Target, a PilZ domain-containing protein: MSAAEDPPPDPRRRPRPRVAVSGQIVHGLHREVLDVVVRNLTGGGAKVRLLAPNRMQVTGPIVLRLPSGDHRGVVAWQSGHEVGVKFDPPQG

Starting design, a 73-residue minibinder: SNEDEEEILDLFQELWEYMGAADQSPKVFEDLKRRAQRLARRLGLPAKNAKTADELDDFLVEIYQRIKRRAAQ

The predicted pose of the binder on its target:
């Protein structure tokens, strides 16, 4: 019911859902945790922005932990604070 | 707070959309910057005057780090 006939929507407020979500990369032999914000997410990978206070290098196998579930994969590239993750293929 | 976390994630998304847009309006950039500055002041951080989208992105990281530290205390 739109009986409250609210003011017109602010043009800068988006009707589409938020893509930027909080997440974590778990990496290394000691399973270190790095906070990230997901910038782009597809079935095959993700681009994330590291929230590290210093520029940190992340290499090798990782798990990207998201509210929607975990994605096992590897660091495909890193450019400054941006990290590209390639997800492992689905098993099966 | 949840409100602060929602706001900083909205700012990241809007900034990244601005960076990828065919039309990068200076008014949109200034709005994002002012909102970031206001949030920073509320959290006790210096209200940095980012001059580029990359600088604003770094500033948003500083803000989010403060939000996460406060949420953990």
């Amino acid at each position: 019911m739109s009986a409250a006939e609210d003011p017109p929507p602010d043009p800068r407020r988006r009707p589409r859902p938020r893509v930027a979500v909080s997440g974590q990369i778990v990496h290394g032999l000691h399973r270190e945790v790095l906070d990230v914000v997901v910038r782009n997410l597809t079935g095959g990978g993700a681009k994330v922005r590291l929230l590290a206070p210093n520029r940190m290098q992340v290499t090798g196998p990782i798990v990207l932990r998201l509210p929607s579930g975990d994605h096992r994969g590897v660091v495909a590239w890193q450019s400054g604070h941006e990290v590209g993750v390639k997800f492992d293929p689905p098993q099966g | 707070s949840n409100e602060d976390e929602e706001e900083i994630l909205d700012l990241f998304q809007e900034l990244w959309e601005y960076m990828g847009a065919a039309d990068q309006s200076p008014k949109v950039f200034e709005d994002l910057k002012r909102r970031a500055q206001r949030l920073a002041r509320r959290l006790g951080l210096p209200a940095k005057n980012a001059k580029t989208a990359d600088e604003l992105d770094d500033f948003l990281v500083e803000i989010y780090q403060r939000i996460k530290r406060r949420a953990a205390q």

The site was a patch of target strands and loops, with hydrophobic Val21, Val37 and Leu51 bordered by Arg16, Arg18, Arg39 and Arg49. The binder covered it with Leu9, Phe12 and Trp16 from helix 1 and Val61 and Tyr64 from helix 3, while its acidic residues paired with several of the arginines.

All structures and binding effects here were computed, not measured. Each mutant was made from, and compared with, the best binder so far, called the reference.

## Mutant 1

Applied to the reference, aspartate 10 to leucine, glutamine 13 to isoleucine and glutamate 17 to glycine were predicted to strongly disfavor binding. No reliable pose emerged. These helix 1 residues had formed salt bridges with target Arg18 and Arg16 and hydrogen bonds to the backbone of target Val19 and Ala20, which none of the replacements could supply.

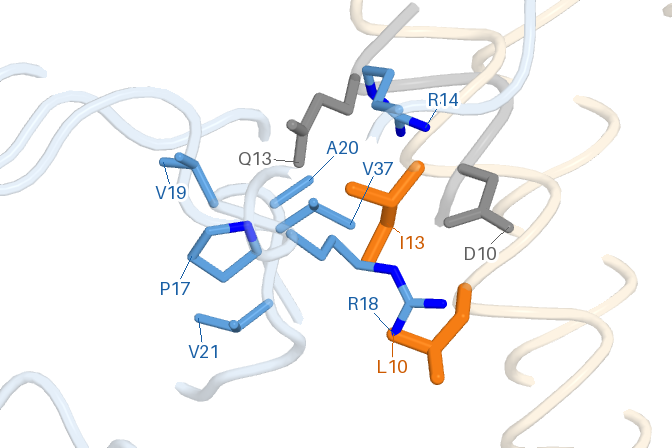
Glutamine 13 to isoleucine and aspartate 10 to leucine on the earlier pose near target Arg18 and Val19, with old side chains gray, new ones orange and target residues blue. The close-ups each come from a single predicted structure, whose polar contacts are dashed; the description keeps to bonds found in a majority of the models.

## Mutant 2

The variant with glycine 20 to aspartate, proline 46 to glutamate and aspartate 58 to glutamate, modelled with the target, was seemingly a stronger binder and became the reference. Asp20 gave helix 1 a salt bridge to target Arg39, and the longer Glu58 on helix 3 reached target Arg55 as well as Arg49. Loop position 46 made no lasting contact. Better charge pairing was the likely cause, though no substitution was isolated.

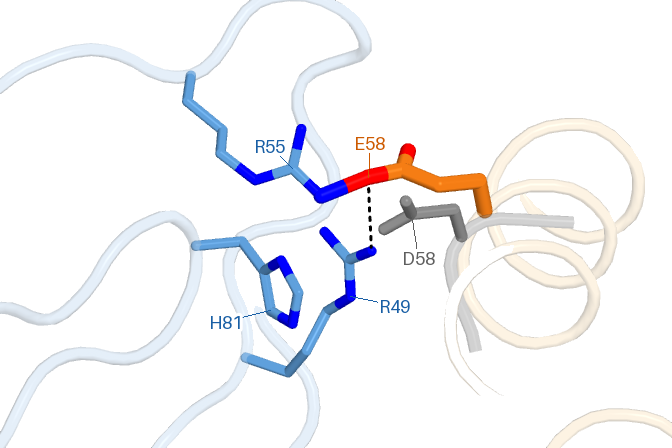
Aspartate 58 to glutamate, beside target Arg49, Arg55 and His81.

## Mutant 3

Changing serine 25 to aspartate seemed to do nothing to predicted binding and was not kept. Neither residue engaged the target from this loop, although binder Gln13 gained a hydrogen bond to the backbone of target Pro17.

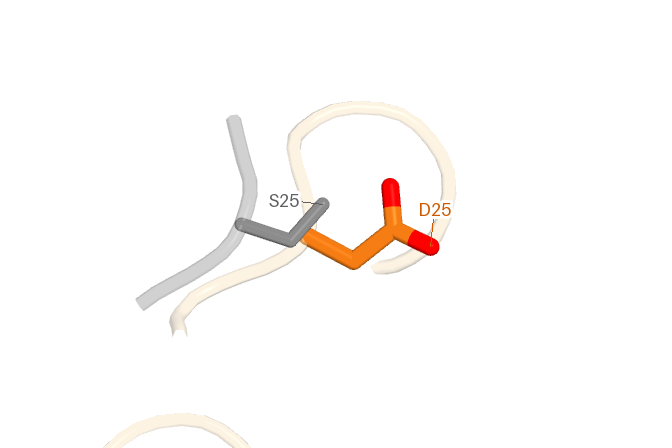
Serine 25 to aspartate, with no target residue near enough to draw.

## Mutant 4

For valine 61 to isoleucine, the predicted outcome was a large loss of affinity. This helix 3 side chain still touched target Leu51 but traded Arg49 for His81. Contacts gained elsewhere made the loss hard to explain; possibly the extra methyl group fitted poorly in a tight space.

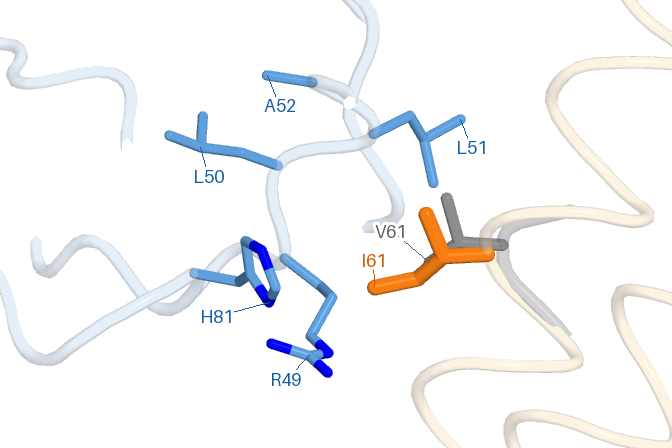
Valine 61 to isoleucine, beside target Arg49, Leu51 and His81.

## Mutant 5

Introduced into the reference, aspartate 20 to tyrosine was computed to disfavor binding heavily. The salt bridge with target Arg39 vanished, and the neutral ring only grazed target Lys47, suggesting that charge served this position better than bulk.

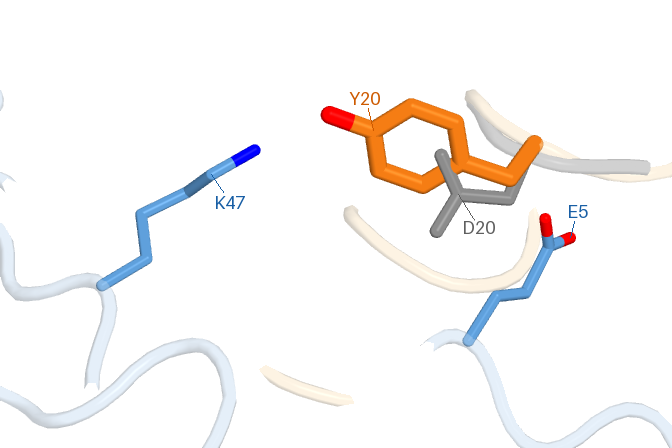
Aspartate 20 to tyrosine near target Glu5 and Lys47, with the old binder laid onto the new pose.

## Mutant 6

Modelled in complex, the mutant with glutamate 5 to aspartate, aspartate 31 to glutamate and aspartate 57 to arginine appeared a far weaker binder. Its placement was uncertain. Binder Glu5 and Asp31 had made little or no contact, whereas Asp57 had paired with target Arg49, so repulsion between arginines was the likeliest cause.

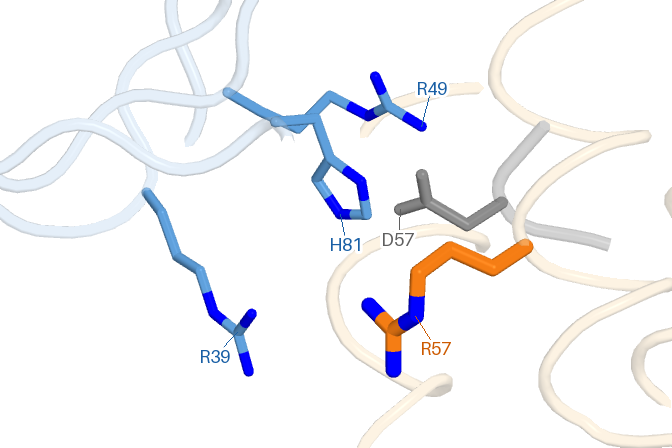
Aspartate 57 to arginine on the earlier pose, near target Arg39 and Arg49.

## Mutant 7

Changing leucine 9 to isoleucine, aspartate 10 to glutamate and valine 61 to leucine seemed to hurt predicted binding badly, leaving no dependable pose. Although conservative, the substitutions reshaped side chains that had rested against target Val21, Val37 and Leu51 and lengthened the partner of target Arg18, perhaps disturbing both contacting helices.

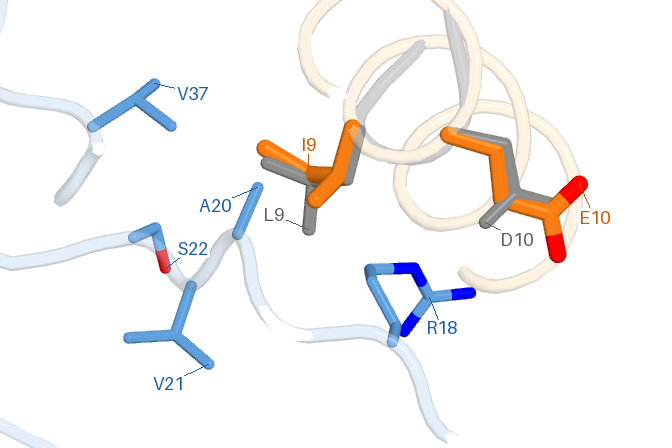
Leucine 9 to isoleucine and aspartate 10 to glutamate on the earlier pose, near target Arg18 and Val37.

## Mutant 8

For leucine 9 to isoleucine alone, the prediction was a steep drop in affinity. The residue kept target Val37 and gained Ala20 but lost Arg18 and Val21. Binder Glu6 also lost its backbone hydrogen bond with target Arg18, and binder Tyr64 left target Val37. Branching nearer the backbone apparently spoiled the fit despite similar hydrophobicity.

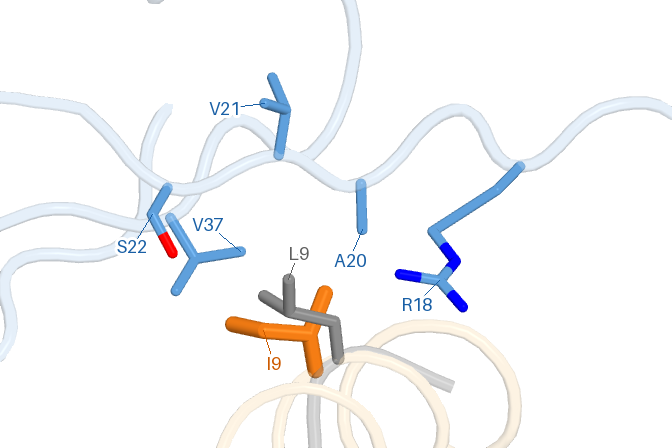
Leucine 9 to isoleucine, among target Arg18, Ala20, Val21 and Val37.

## Mutant 9

Applied together, glutamate 6 to glutamine, leucine 9 to tryptophan and tryptophan 16 to aspartate strongly disfavored predicted binding. No convincing complex formed. Tryptophan probably crowded position 9, while a small acid could hardly replace the ring that had covered target Val37, Arg39 and Arg49.

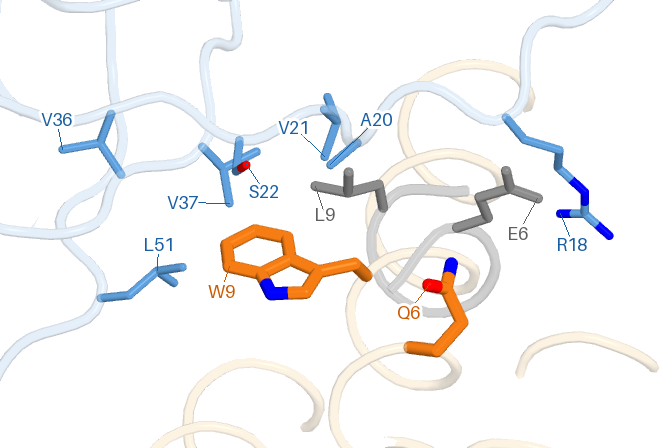
Leucine 9 to tryptophan and glutamate 6 to glutamine, near target Arg18, Val21 and Val37.

## Mutant 10

The aspartate 57 to glutamate variant looked a stronger binder when modelled and became the reference. The salt bridge with target Arg49 persisted, and binder Trp16 added contact with target Val38. The longer side chain may have improved the bridge's geometry enough to offset approaching the like charge of target Glu82.

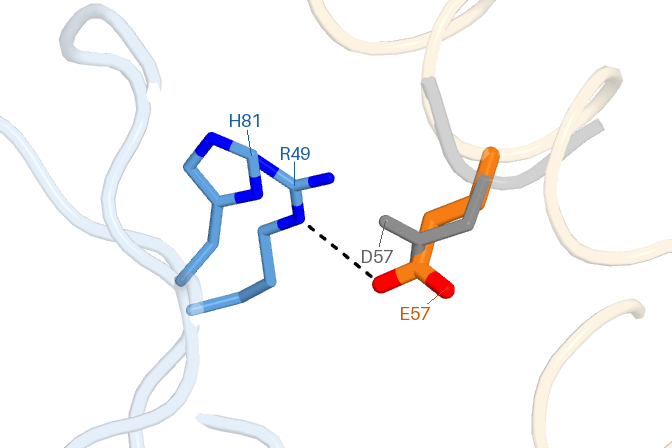
Aspartate 57 to glutamate, beside target Arg49 and His81.

## Mutant 11

The aspartate 10 to glutamate substitution seemed to leave computed binding unchanged and was not carried forward. Its salt bridge moved from target Arg18 to Arg16, plausibly an even exchange, while binder Tyr64 lost contact with target Ser22.

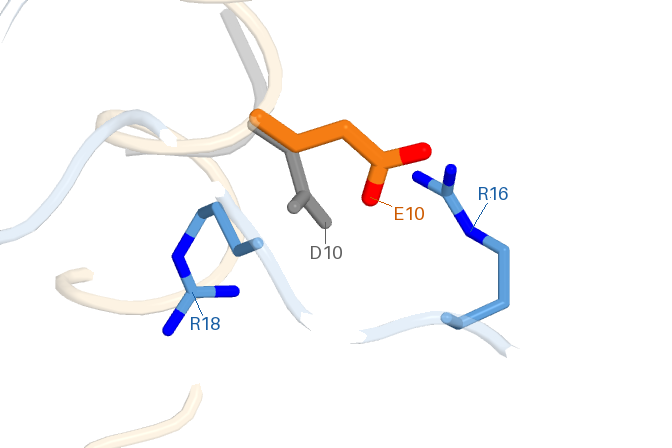
Aspartate 10 to glutamate, with target Arg16 and Arg18.

## Mutant 12

For glutamate 5 to threonine, glutamate 17 to phenylalanine and lysine 68 to glutamate, the expected outcome was a large loss of affinity. The binder could not be placed reliably. Its Glu5 had hydrogen-bonded to target Ser22 and its Glu17 had paired with target Arg16. Besides losing these side chains, it may have suffered repulsion between its Glu68 and target Asp35.

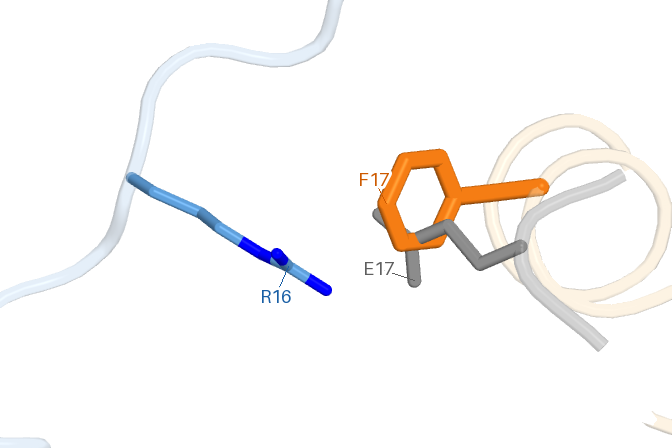
Glutamate 17 to phenylalanine on the earlier pose, beside target Arg16.

## Mutant 13

In the reference, leucine 9 to isoleucine, tryptophan 16 to methionine and valine 61 to arginine were predicted to disfavor binding sharply. The pose shifted, and binder positions 9, 12 and 16 all lost target Val37. Arg61 hydrogen-bonded to the target's backbone and His81 but lay near its positive Arg49. The new polar contacts apparently could not repay the lost packing.

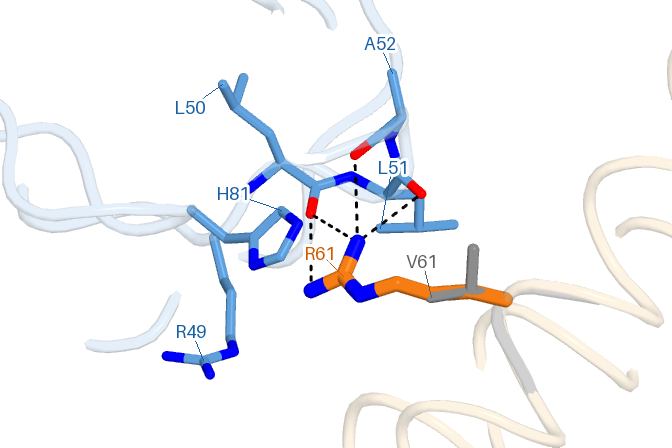
Valine 61 to arginine near target Arg49, Leu51 and His81, with the old binder laid onto the new pose.

## Mutant 14

With glutamine 13 to arginine, glutamate 57 to histidine and valine 61 to arginine, the modelled variant was seemingly a much weaker binder. Its pose was unresolved. It gave up the amide that bound the backbone of target Val19 and Ala20 and an acid paired with target Arg49, and its added positive charge probably suited this basic site poorly.

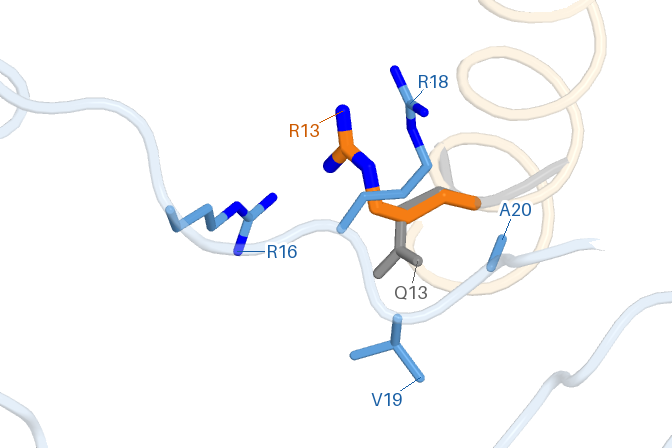
Glutamine 13 to arginine on the earlier pose, near target Arg16, Arg18 and Val19.

## Mutant 15

Changing valine 61 to alanine, tyrosine 64 to phenylalanine and glutamine 65 to leucine seemed to help predicted binding, and this mutant became the reference. Ala61 kept target Leu51 and released Arg49, against which binder Glu57 now packed. Phe64 retained the tyrosine's contacts, and Leu65 replaced a hydrogen bond to target Leu51 with nonpolar contact.

Binder Lys68 gained a salt bridge with target Asp35 and replaced binder Glu5 in hydrogen-bonding to target Ser22. Helix 3 may have seated better, but no single substitution could be credited.

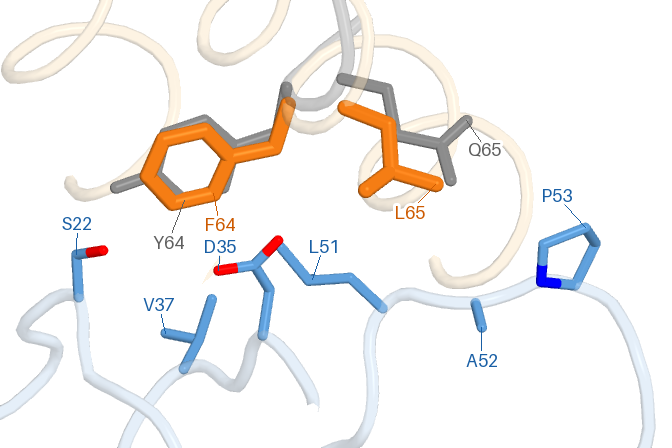
Tyrosine 64 to phenylalanine and glutamine 65 to leucine, near target Ser22, Val37 and Leu51.

## Mutant 16

For glutamate 5 to asparagine, glutamate 6 to methionine and leucine 9 to methionine, the computed outcome was a severe loss of affinity, without a trustworthy pose. Binder Leu9 had nestled among target Arg18, Ala20, Val21 and Val37, and flexible methionine may have filled that space poorly, though the other substitutions could have contributed.

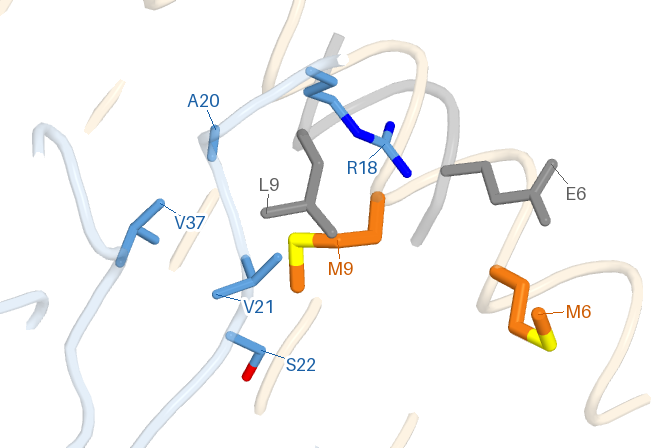
Leucine 9 to methionine and glutamate 6 to methionine on the earlier pose, near target Arg18 and Val21.

## Mutant 17

Applied to the reference, leucine 9 to isoleucine, glutamine 13 to asparagine and phenylalanine 64 to tyrosine were expected to disfavor binding greatly. No clear binding mode emerged. Isoleucine had already been costly alone, and the shorter asparagine may have fallen short of the target backbone.

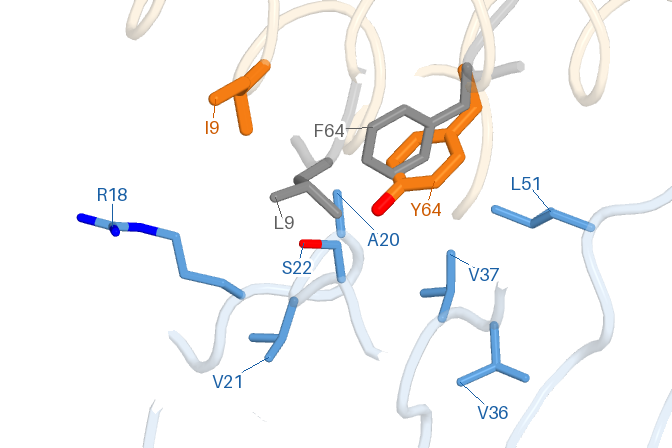
Phenylalanine 64 to tyrosine and leucine 9 to isoleucine, near target Val21, Val37 and Leu51.

## The final design and what the target favored

Mutant 15 was the best overall, with a confidently modelled interface and far better predicted binding than the start: SNEDEEEILDLFQELWEYMDAADQSPKVFEDLKRRAQRLARRLGLEAKNAKTADELEEFLAEIFLRIKRRAAQ

It carried the new residues Asp20, Glu46, Glu57, Glu58, Ala61, Phe64 and Leu65.

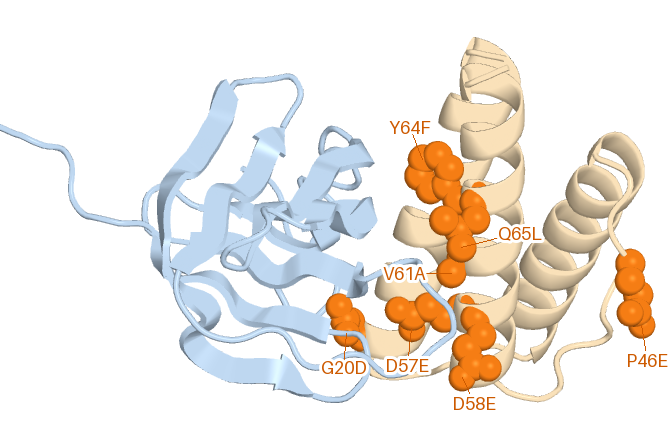
The final complex, with the target pale blue, the binder pale orange and side chains that differ from the start as orange spheres.

The predictions favored a closely fitted hydrophobic center. On binder helix 1, that meant Leu9, Phe12 and Trp16 over target Val37, with Gln13 hydrogen-bonding to the target's loop backbone. On helix 3, it meant a small residue at 61, an aromatic at 64 and leucine at 65 around target Leu51, a combination supported only as a set.

Around that center they favored complementary charges: binder acids at 10, 20 and 57 facing target Arg18, Arg39 and Arg49, and binder Lys68 facing target Asp35. Either acid served at 10, while glutamate was preferred at 57. The earlier salt bridges of binder Glu17 and Glu58 were absent from the final interface.

The clearest things to avoid in the binder were isoleucine at 9 or 61 and tyrosine at 20, each very costly to predicted binding on its own. Combined mutants also argued, less directly, against replacing Gln13 or Trp16 and against placing positive side chains opposite the target's arginines.